# Designing a nanobody against a Nocardia cupin protein

The target is a cupin domain-containing protein from *Nocardia*.

Target sequence: MKENLMYLEPKQAKVIFPPDIFTGLGWIDFIYRGRELSQARLNTLLFSPGSRTAWHCIGLGQTLHVTEGSGLVVARDEFVIPVRTGDTVRISPGEEYWQGAMPDSFVSMLALWEGDEVVVGEHIPDAEYAAAVSVARRLPAG

Starting nanobody, numbered sequentially along the chain: QVQLVESGGGLVQVGGSLRLSCVVSGSVSFKGKIGWYRQAPGKRREMVADIFKSGNAYYAGSVKGRFTISRDNAKKTSYLQMNNVKPEDTGVYYCRLFSKKVYWGQGTQVTVSS

Predicted complex (target, then binder):
């Protein structure tokens, strides 16, 4: 068997946020997608101010790490976590949530998950987004 | 039009078993996550069990080991097998599908008699 110790992964072009999954403007960098034994999925998501995902859940959960800016992660039952540079949020398997940027900042997040079991629901209307932002602004810094 | 119809509820003695069914009909994808929630009088509706299309299932701590959720994707149906039932399991059991939207059934009553 021939084995490669390491190699440089080819660069991929950024993709604008698909409107069926996101509200507002942003970009996806596809960093890595495992194959065969590896089920790893790693992207960077760059959210413009006010942009956000739809409701979704991932079968094995997801880790979000904020590399720059200010945003929020919102679960069912009005559970809101404001996030900023350096913060890491672990979303448990099956949890329903959305994430996005604050209205006055970009936010960049590394998104790491496993497998392809992803369910995407409804978009977050402006009024619901604004309500979540209001909650986030009242929460104390961590 | 989408409908979730629960069946199989009723009266069951403590320690007994009951099987609930939820049939999903209408123009909806059965690719999402389907589950069971319950509501006792005067309490909030709580998750009991959820199951993905893959068969991966998640349970509330209070029912783990006693309840088993399953789904038949061909029949667009979910089942909740309730074993060793307790008085605390009494309530209205609702089927819930998370897909493009959240869909709820009308509920089926389960009453555990001592």
């Amino acid at each position: 068997m021939k084995e490669n110790l390491m190699y440089l992964e080819p660069k991929q072009a950024k993709v604008i946020f698909p409107p069926d999954i996101f509200t507002g403007l942003g970009w996806i960098d596809f960093i890595y997608r495992g194959r065969e034994l590896s089920q790893a999925r790693l992207n960077t998501l760059l959210f413009s101010p006010g942009s956000r995902t739809a409701w979704h859940c991932i079968g094995l959960g997801q880790t979000l790490h904020v590399t720059e800016g200010s945003g929020l992660v919102v679960a069912r039952d009005e559970f809101v976590i404001p996030v900023r540079t350096g913060d890491t949020v672990r979303i448990s398997p099956g949890e329903e949530y959305w994430q996005g940027a604050m209205p006055d900042s970009f936010v960049s997040m590394l998104a790491l998950w496993e497998g392809d079991e992803v369910v995407v629901g409804e978009h977050i209307p402006d009024a619901e987004y604004a309500a979540a932002v209001s909650v986030a602004r009242r929460l104390p810094a961590g | 039009q989408v409908q979730l119809v629960e069946s199989g509820g009723g009266l069951v003695q403590v320690g007994g078993s009951l099987r609930l069914s939820c049939v999903v009909s209408g123009s909806v994808s059965f690719k999402g996550k389907i589950g069971w929630y319950r509501q006792a009088p005067g309490k909030r509706r709580e998750m009991v069990a959820d199951i993905f299309k893959s068969g991966n299932a998640y349970y509330a701590g209070s029912v783990k080991g006693r309840f088993t959720i399953s789904r038949d994707n061909a029949k667009k149906t979910s089942y909740l097998q309730m074993n060793n039932v307790k008085p605390e399991d009494t309530g209205v059991y609702y089927c819930r599908l998370f897909s493009k939207k959240v869909y709820w059934g009308q509920g089926t009553q389960v009453t555990v008699s001592s």

All structures and outcomes here come from computation, not laboratory measurement.

## Trial 1

How does the nanobody's CDR3 mutation p.Lys100Asn compare with the starting design, the first baseline?

Prediction: It is far less likely to bind, by the model. Lys100 makes a backbone-to-backbone hydrogen bond with target Glu122, whereas the variant cannot be placed reliably. Asparagine has the same backbone groups, so this contact does not explain the drop.

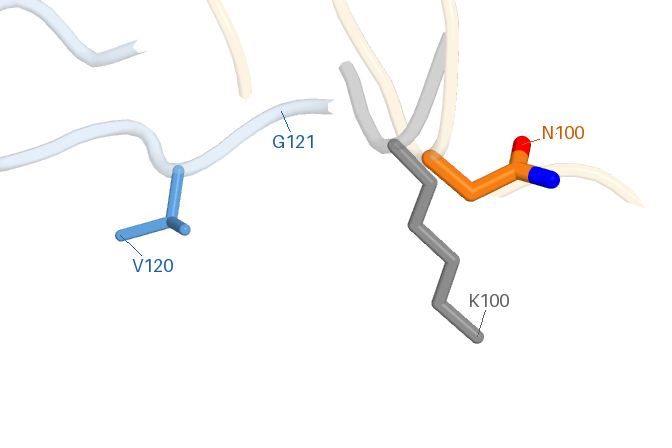
p.Lys100Asn overlaid on the earlier pose near Val120 and Gly121, with the old side chain gray, the new one orange and target residues blue. The close-ups each come from a single predicted structure, whose polar contacts are dashed; the text goes by what most predictions agree on, which may be fewer bonds.

## Trial 2

What does p.Tyr58Met do in CDR2?

Prediction: The variant is predicted to bind better and becomes the baseline. Tyr58 lies against target Pro93 and hydrogen-bonds to the backbone of target Gly59. Met58 rests on target Gly94 instead, while nanobody Asn56 takes over the bond to Gly59. A slimmer, nonpolar side chain may let CDR2 settle against these target loops.

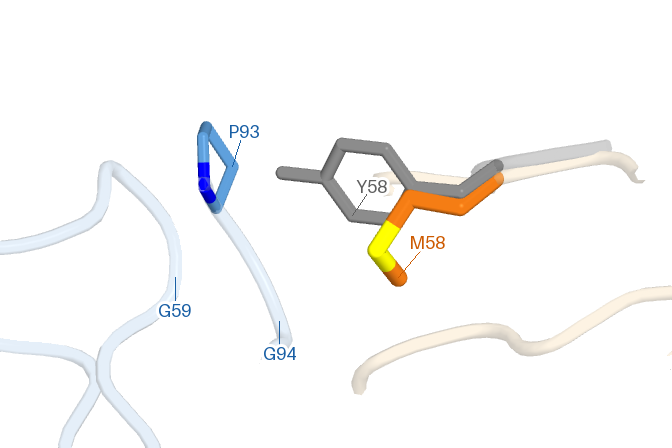
p.Tyr58Met with target Gly59, Pro93 and Gly94.

## Trial 3

What follows from p.Lys33Met in CDR1?

Prediction: Modelled binding is much worse. Lys33 contacts target Cys57, hydrogen-bonds to the backbone of target Gly94 and forms a salt bridge with target Glu96. Methionine has a similar shape but no charged amino group, which probably explains why no dependable complex emerges.

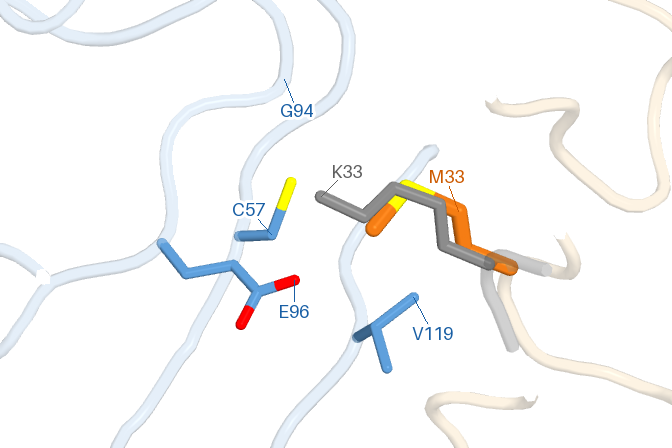
p.Lys33Met with target Cys57, Gly94, Glu96 and Val119.

## Trial 4

How does p.Lys33His fare at the same position?

Prediction: The model makes binding far less likely, with no reliable pose. Histidine can donate a hydrogen bond, but it is shorter than lysine and mostly uncharged at neutral pH. Both replacements suggest that target Gly94 and Glu96 call for a positive charge with a long reach.

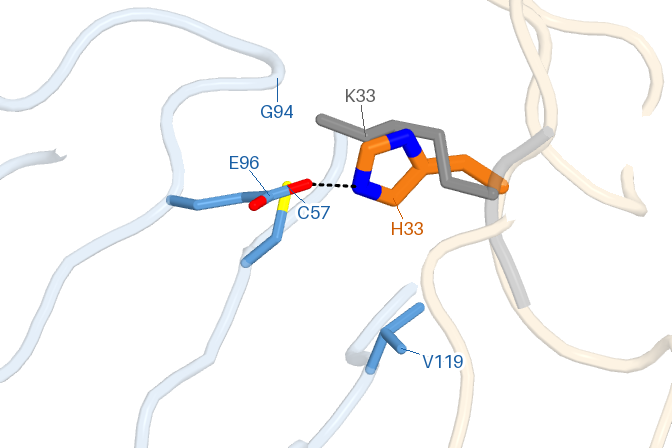
p.Lys33His with target Cys57, Gly94, Glu96 and Val119.

## Trial 5

What is the effect of p.Arg96Phe in CDR3?

Prediction: This design is predicted to bind far worse. Nanobody Arg96 forms a salt bridge with target Glu96, despite sitting near the positive target Arg76. Phenylalanine removes the charge behind both attraction and repulsion, and its pose is uncertain. The attraction seems to matter more.

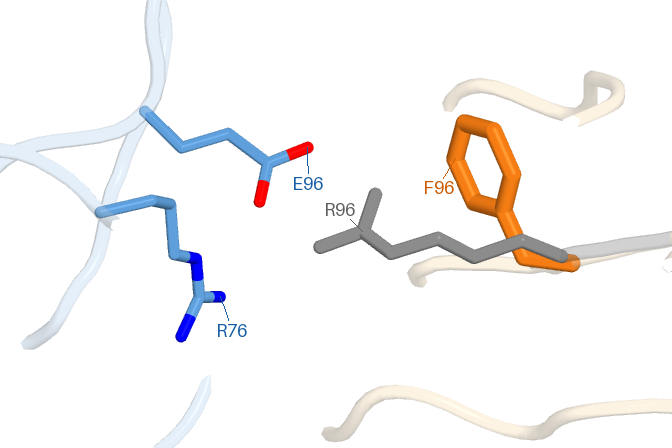
p.Arg96Phe overlaid on the earlier pose, with target Arg76 and Glu96.

## Trial 6

What happens with p.Lys100Ile in CDR3?

Prediction: Binding becomes much less likely, by the model. Lys100's backbone bond to target Glu122 gives way to an unreliable pose. Isoleucine branches next to the backbone and might restrict the loop, although the contacts do not establish a cause.

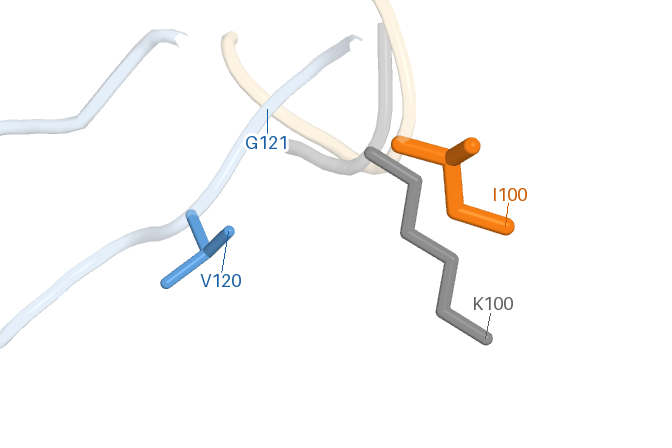
p.Lys100Ile overlaid on the earlier pose, with target Val120 and Gly121.

## Trial 7

And what about p.Lys100Gly?

Prediction: Predicted binding improves, and this mutation joins Met58 in the baseline. The backbone hydrogen bond moves from target Glu122 to Val120, in the same strand. The lysine side chain is thus dispensable, and glycine's flexibility may help the loop align with that strand.

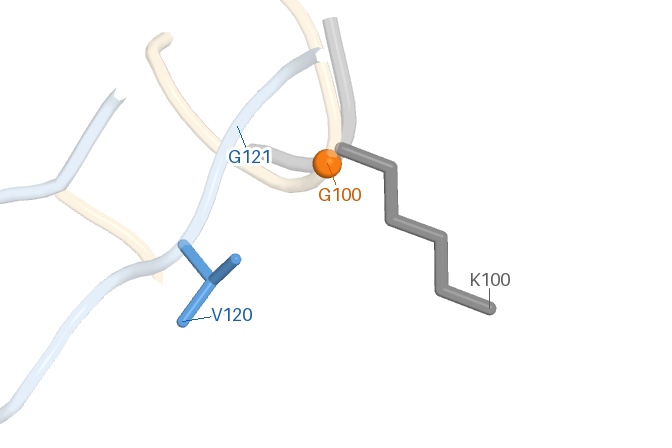
p.Lys100Gly with target Val120 and Gly121.

## Trial 8

How does p.Ser54Thr in CDR2 affect the design?

Prediction: It is about as likely to bind, by the model, so the baseline stays. Ser54 hydrogen-bonds to target Glu117 through both backbone and side chain. Thr54 keeps the hydroxyl bond but trades the backbone bond for close packing with Glu117, apparently an even exchange.

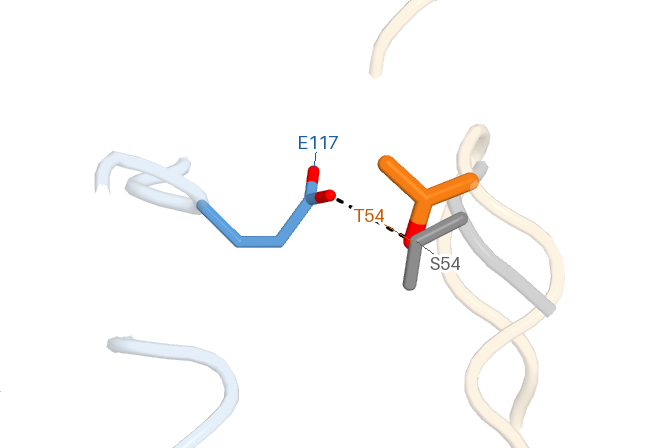
p.Ser54Thr with target Glu117.

## Trial 9

What does p.Arg96Ser do in CDR3?

Prediction: Computed binding is far worse. Serine cannot reproduce arginine's salt bridge to target Glu96, and the model finds no convincing placement. Since a small polar residue fares as poorly as a large aromatic one, the missing charge is the likeliest shared cause.

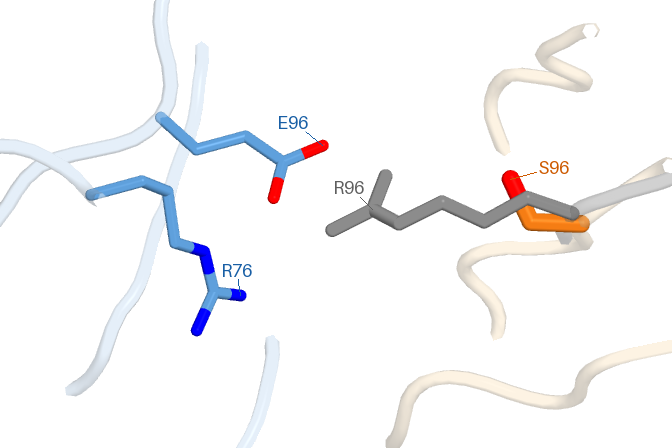
p.Arg96Ser overlaid on the earlier pose, with target Arg76 and Glu96.

## Trial 10

What comes of p.Ser54Lys in CDR2?

Prediction: Predicted binding is essentially unchanged, and Ser54 stays. Lys54 retains the backbone hydrogen bond to target Glu117 and lies against that residue, but loses serine's side-chain bond. No salt bridge appears: placing opposite charges nearby does not guarantee that they pair.

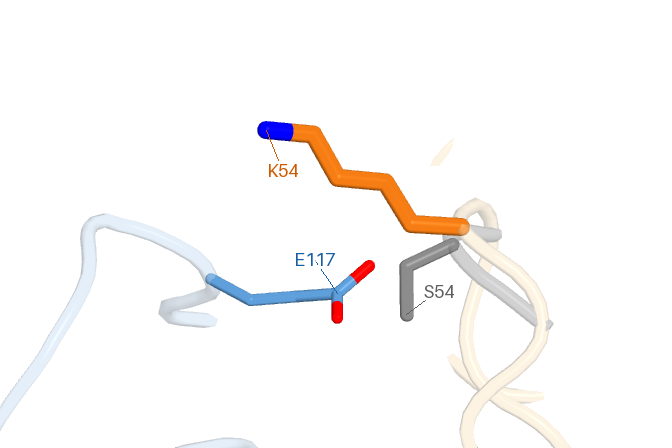
p.Ser54Lys with target Glu117.

## Trial 11

How does the model respond to p.Phe52Trp in CDR2?

Prediction: The nanobody is much less likely to bind, by the model. Phe52 nestles among target Cys57, Gly59, Gly94, Glu117 and Val119. The tryptophan variant has no trustworthy pose, perhaps because its double ring is too large for that space.

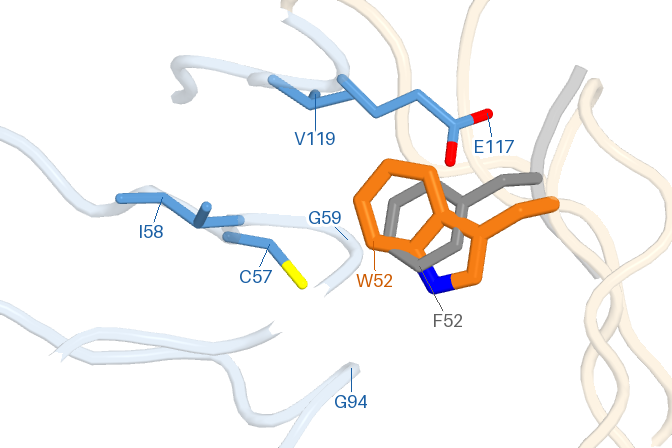
p.Phe52Trp with target Cys57, Ile58, Gly59, Gly94, Glu117 and Val119.

## Trial 12

What happens when p.Lys53Arg in CDR2 is combined with p.Phe98Ser in CDR3?

Prediction: The pair is predicted to bind far worse. In the baseline, Lys53's backbone hydrogen-bonds to target Glu117, and Phe98 covers target Trp55, His56, Cys57, Glu96, Val119, Val120 and Gly121. The variant cannot be positioned with confidence. Losing the ring is a plausible cause, but neither mutation is tested alone.

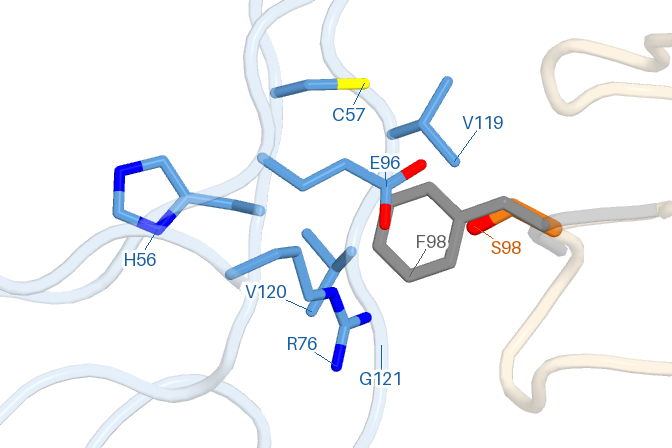
p.Phe98Ser overlaid on the earlier pose, with target His56, Cys57, Arg76, Glu96, Val119, Val120 and Gly121.

## Trial 13

How do p.Met58Leu in CDR2 and p.Ser99Tyr in CDR3 fare together?

Prediction: They make the design more likely to bind, by the model, and both join Gly100 in the baseline. Leu58 shifts the contact from target Gly94 to Pro93, whose ring suits a nonpolar partner. Tyr99, like serine before it, only grazes target Val119 and Val120. The gain cannot be assigned to either mutation alone.

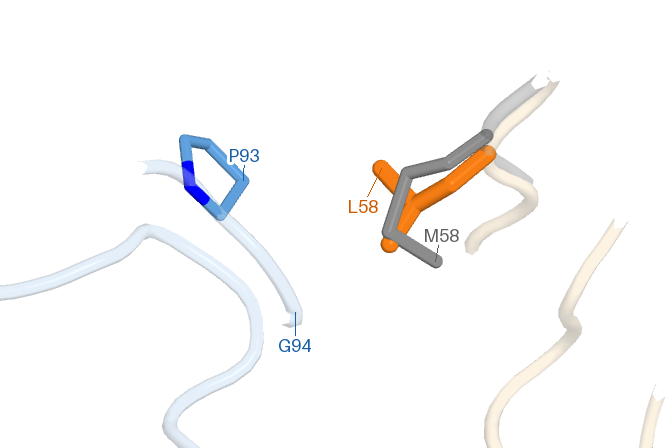
p.Met58Leu with target Pro93 and Gly94.

## Trial 14

What does p.Gly100Asn do in this CDR3?

Prediction: Modelled binding holds about level, and Gly100 is kept. Glycine now makes backbone hydrogen bonds with both target Val120 and Glu122, and asparagine preserves them. The same residue fares very poorly in trial 1, so its effect appears to depend on its surroundings, which now include nanobody Leu58 and Tyr99.

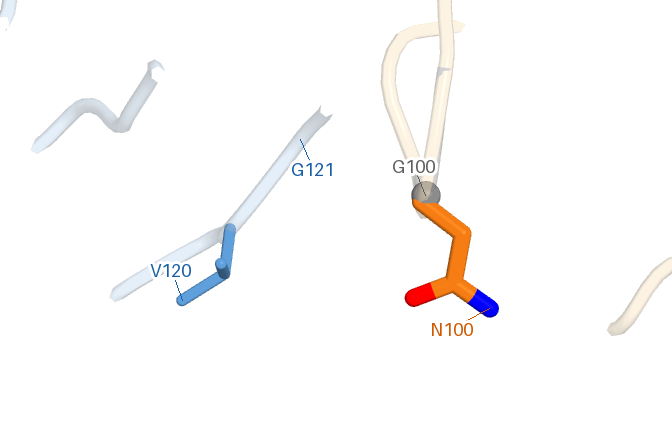
p.Gly100Asn with target Val120 and Gly121.

## Trial 15

What is the result of p.Phe52Asp in CDR2?

Prediction: The variant is predicted to bind much worse. Phenylalanine's snug fit is replaced by an uncertain pose. Aspartate offers little nonpolar surface to target Cys57 and Val119 and would bring a negative charge near target Glu117, both probably unfavorable.

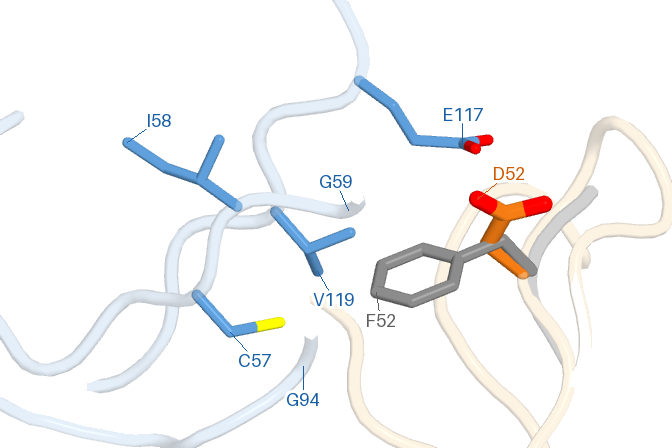
p.Phe52Asp overlaid on the earlier pose, with target Cys57, Ile58, Gly59, Gly94, Glu117 and Val119.

## Trial 16

How does p.Phe52Asn compare with the baseline?

Prediction: By the model, it is far less likely to bind. Of phenylalanine's target partners, Asn52 keeps only Glu117. Nanobody Lys33 also loses contact with target Cys57, and nanobody Leu58 with target Pro93. Asparagine is neutral, so the loss of nonpolar bulk seems damaging even without charge repulsion.

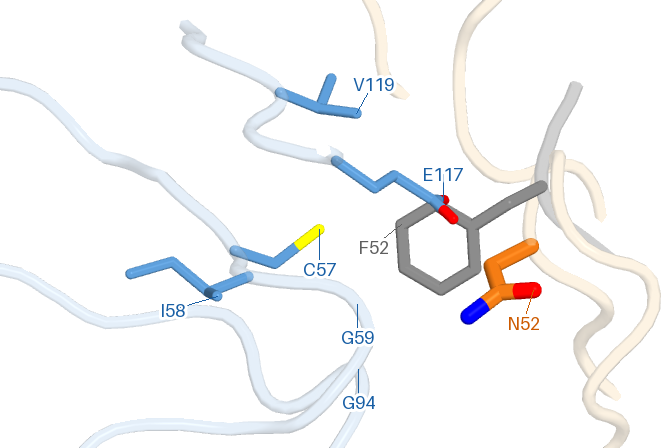
p.Phe52Asn with target Cys57, Ile58, Gly59, Gly94, Glu117 and Val119.

## Trial 17

What follows from pairing p.Gly32Tyr in CDR1 with p.Gly100Asn in CDR3?

Prediction: Predicted binding is worse, so neither is kept. Tyr32, like glycine, merely brushes target Val119. Asn100 retains the backbone bond to target Glu122 but not Val120, while nanobody Leu58 gains contact with target Gly94. Because p.Gly100Asn alone changes little, Tyr32 is probably responsible, by itself or in combination.

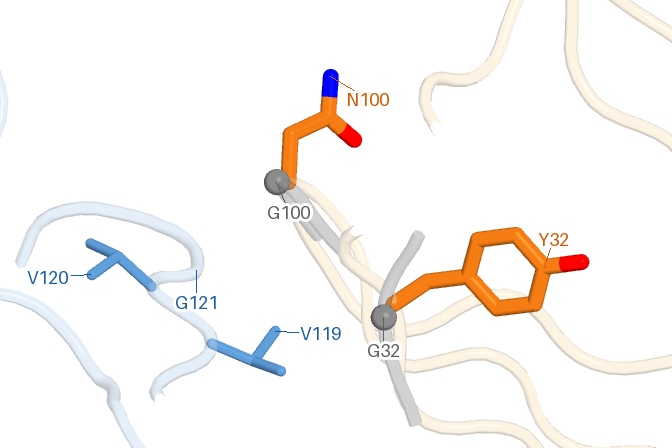
p.Gly32Tyr and p.Gly100Asn with target Val119, Val120 and Gly121.

## Trial 18

What does p.Phe52Leu do in CDR2?

Prediction: The model expects similar binding, and Phe52 stays. Leu52 keeps contact with target Gly59 and Glu117 but not Cys57, Gly94 or Val119. Nanobody Leu58 picks up Gly94, while nanobody Lys33 loses Cys57. A medium-sized hydrophobic side chain seems sufficient, even without a ring.

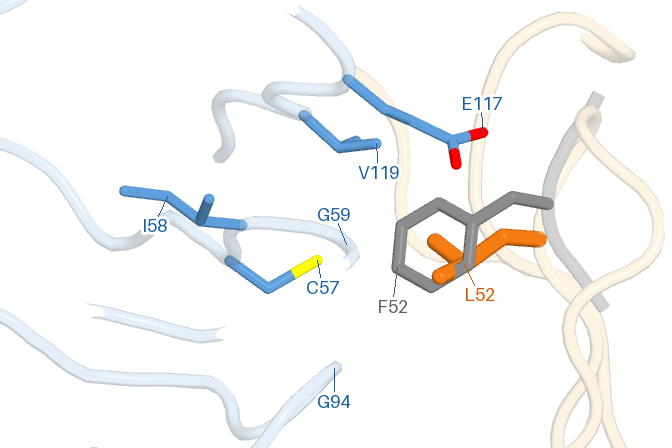
p.Phe52Leu with target Cys57, Ile58, Gly59, Gly94, Glu117 and Val119.

## The overall best design

The best design comes from trial 13 and carries p.Tyr58Leu, p.Ser99Tyr and p.Lys100Gly. It is predicted to bind far better than the start, with a confidently modelled interface.

Final nanobody: QVQLVESGGGLVQVGGSLRLSCVVSGSVSFKGKIGWYRQAPGKRREMVADIFKSGNALYAGSVKGRFTISRDNAKKTSYLQMNNVKPEDTGVYYCRLFYGKVYWGQGTQVTVSS

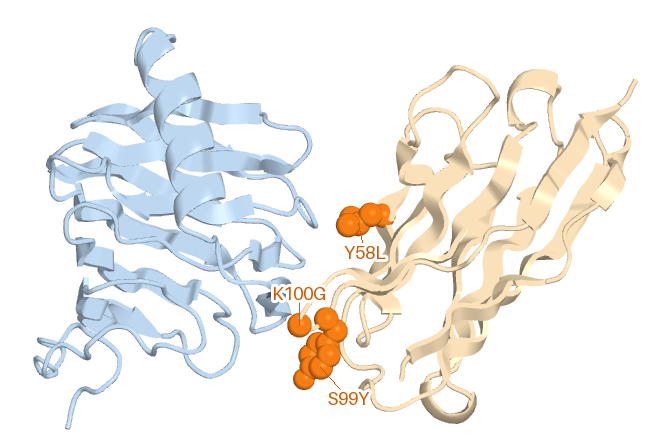
The final complex, with the target pale blue, the nanobody pale orange and side chains that differ from the start as orange spheres.

## What this target wants from a binder

The predictions favor long, positive side chains at nanobody positions 33 and 96, where lysine and arginine pair with target Glu96. They favor phenylalanine or leucine at 52, and leucine at 58 against target Pro93, with Asn56 bonding to target Gly59. Phe98 covers a broad patch of target strands and appears worth keeping, though it is never changed alone.

At nanobody position 100, the predictions favor backbone pairing with target Val120 and Glu122, using glycine or, alongside Leu58 and Tyr99, asparagine. Position 54, facing target Glu117, accepts serine, threonine or lysine. The framework salt bridge from Arg44 to target Asp77 and the contact of Lys101 with target Glu122 remain untested.

The predictions argue against removing the charge at 33 or 96, placing tryptophan or small polar residues at 52 and using isoleucine at 100, and, less firmly, against tyrosine at 32.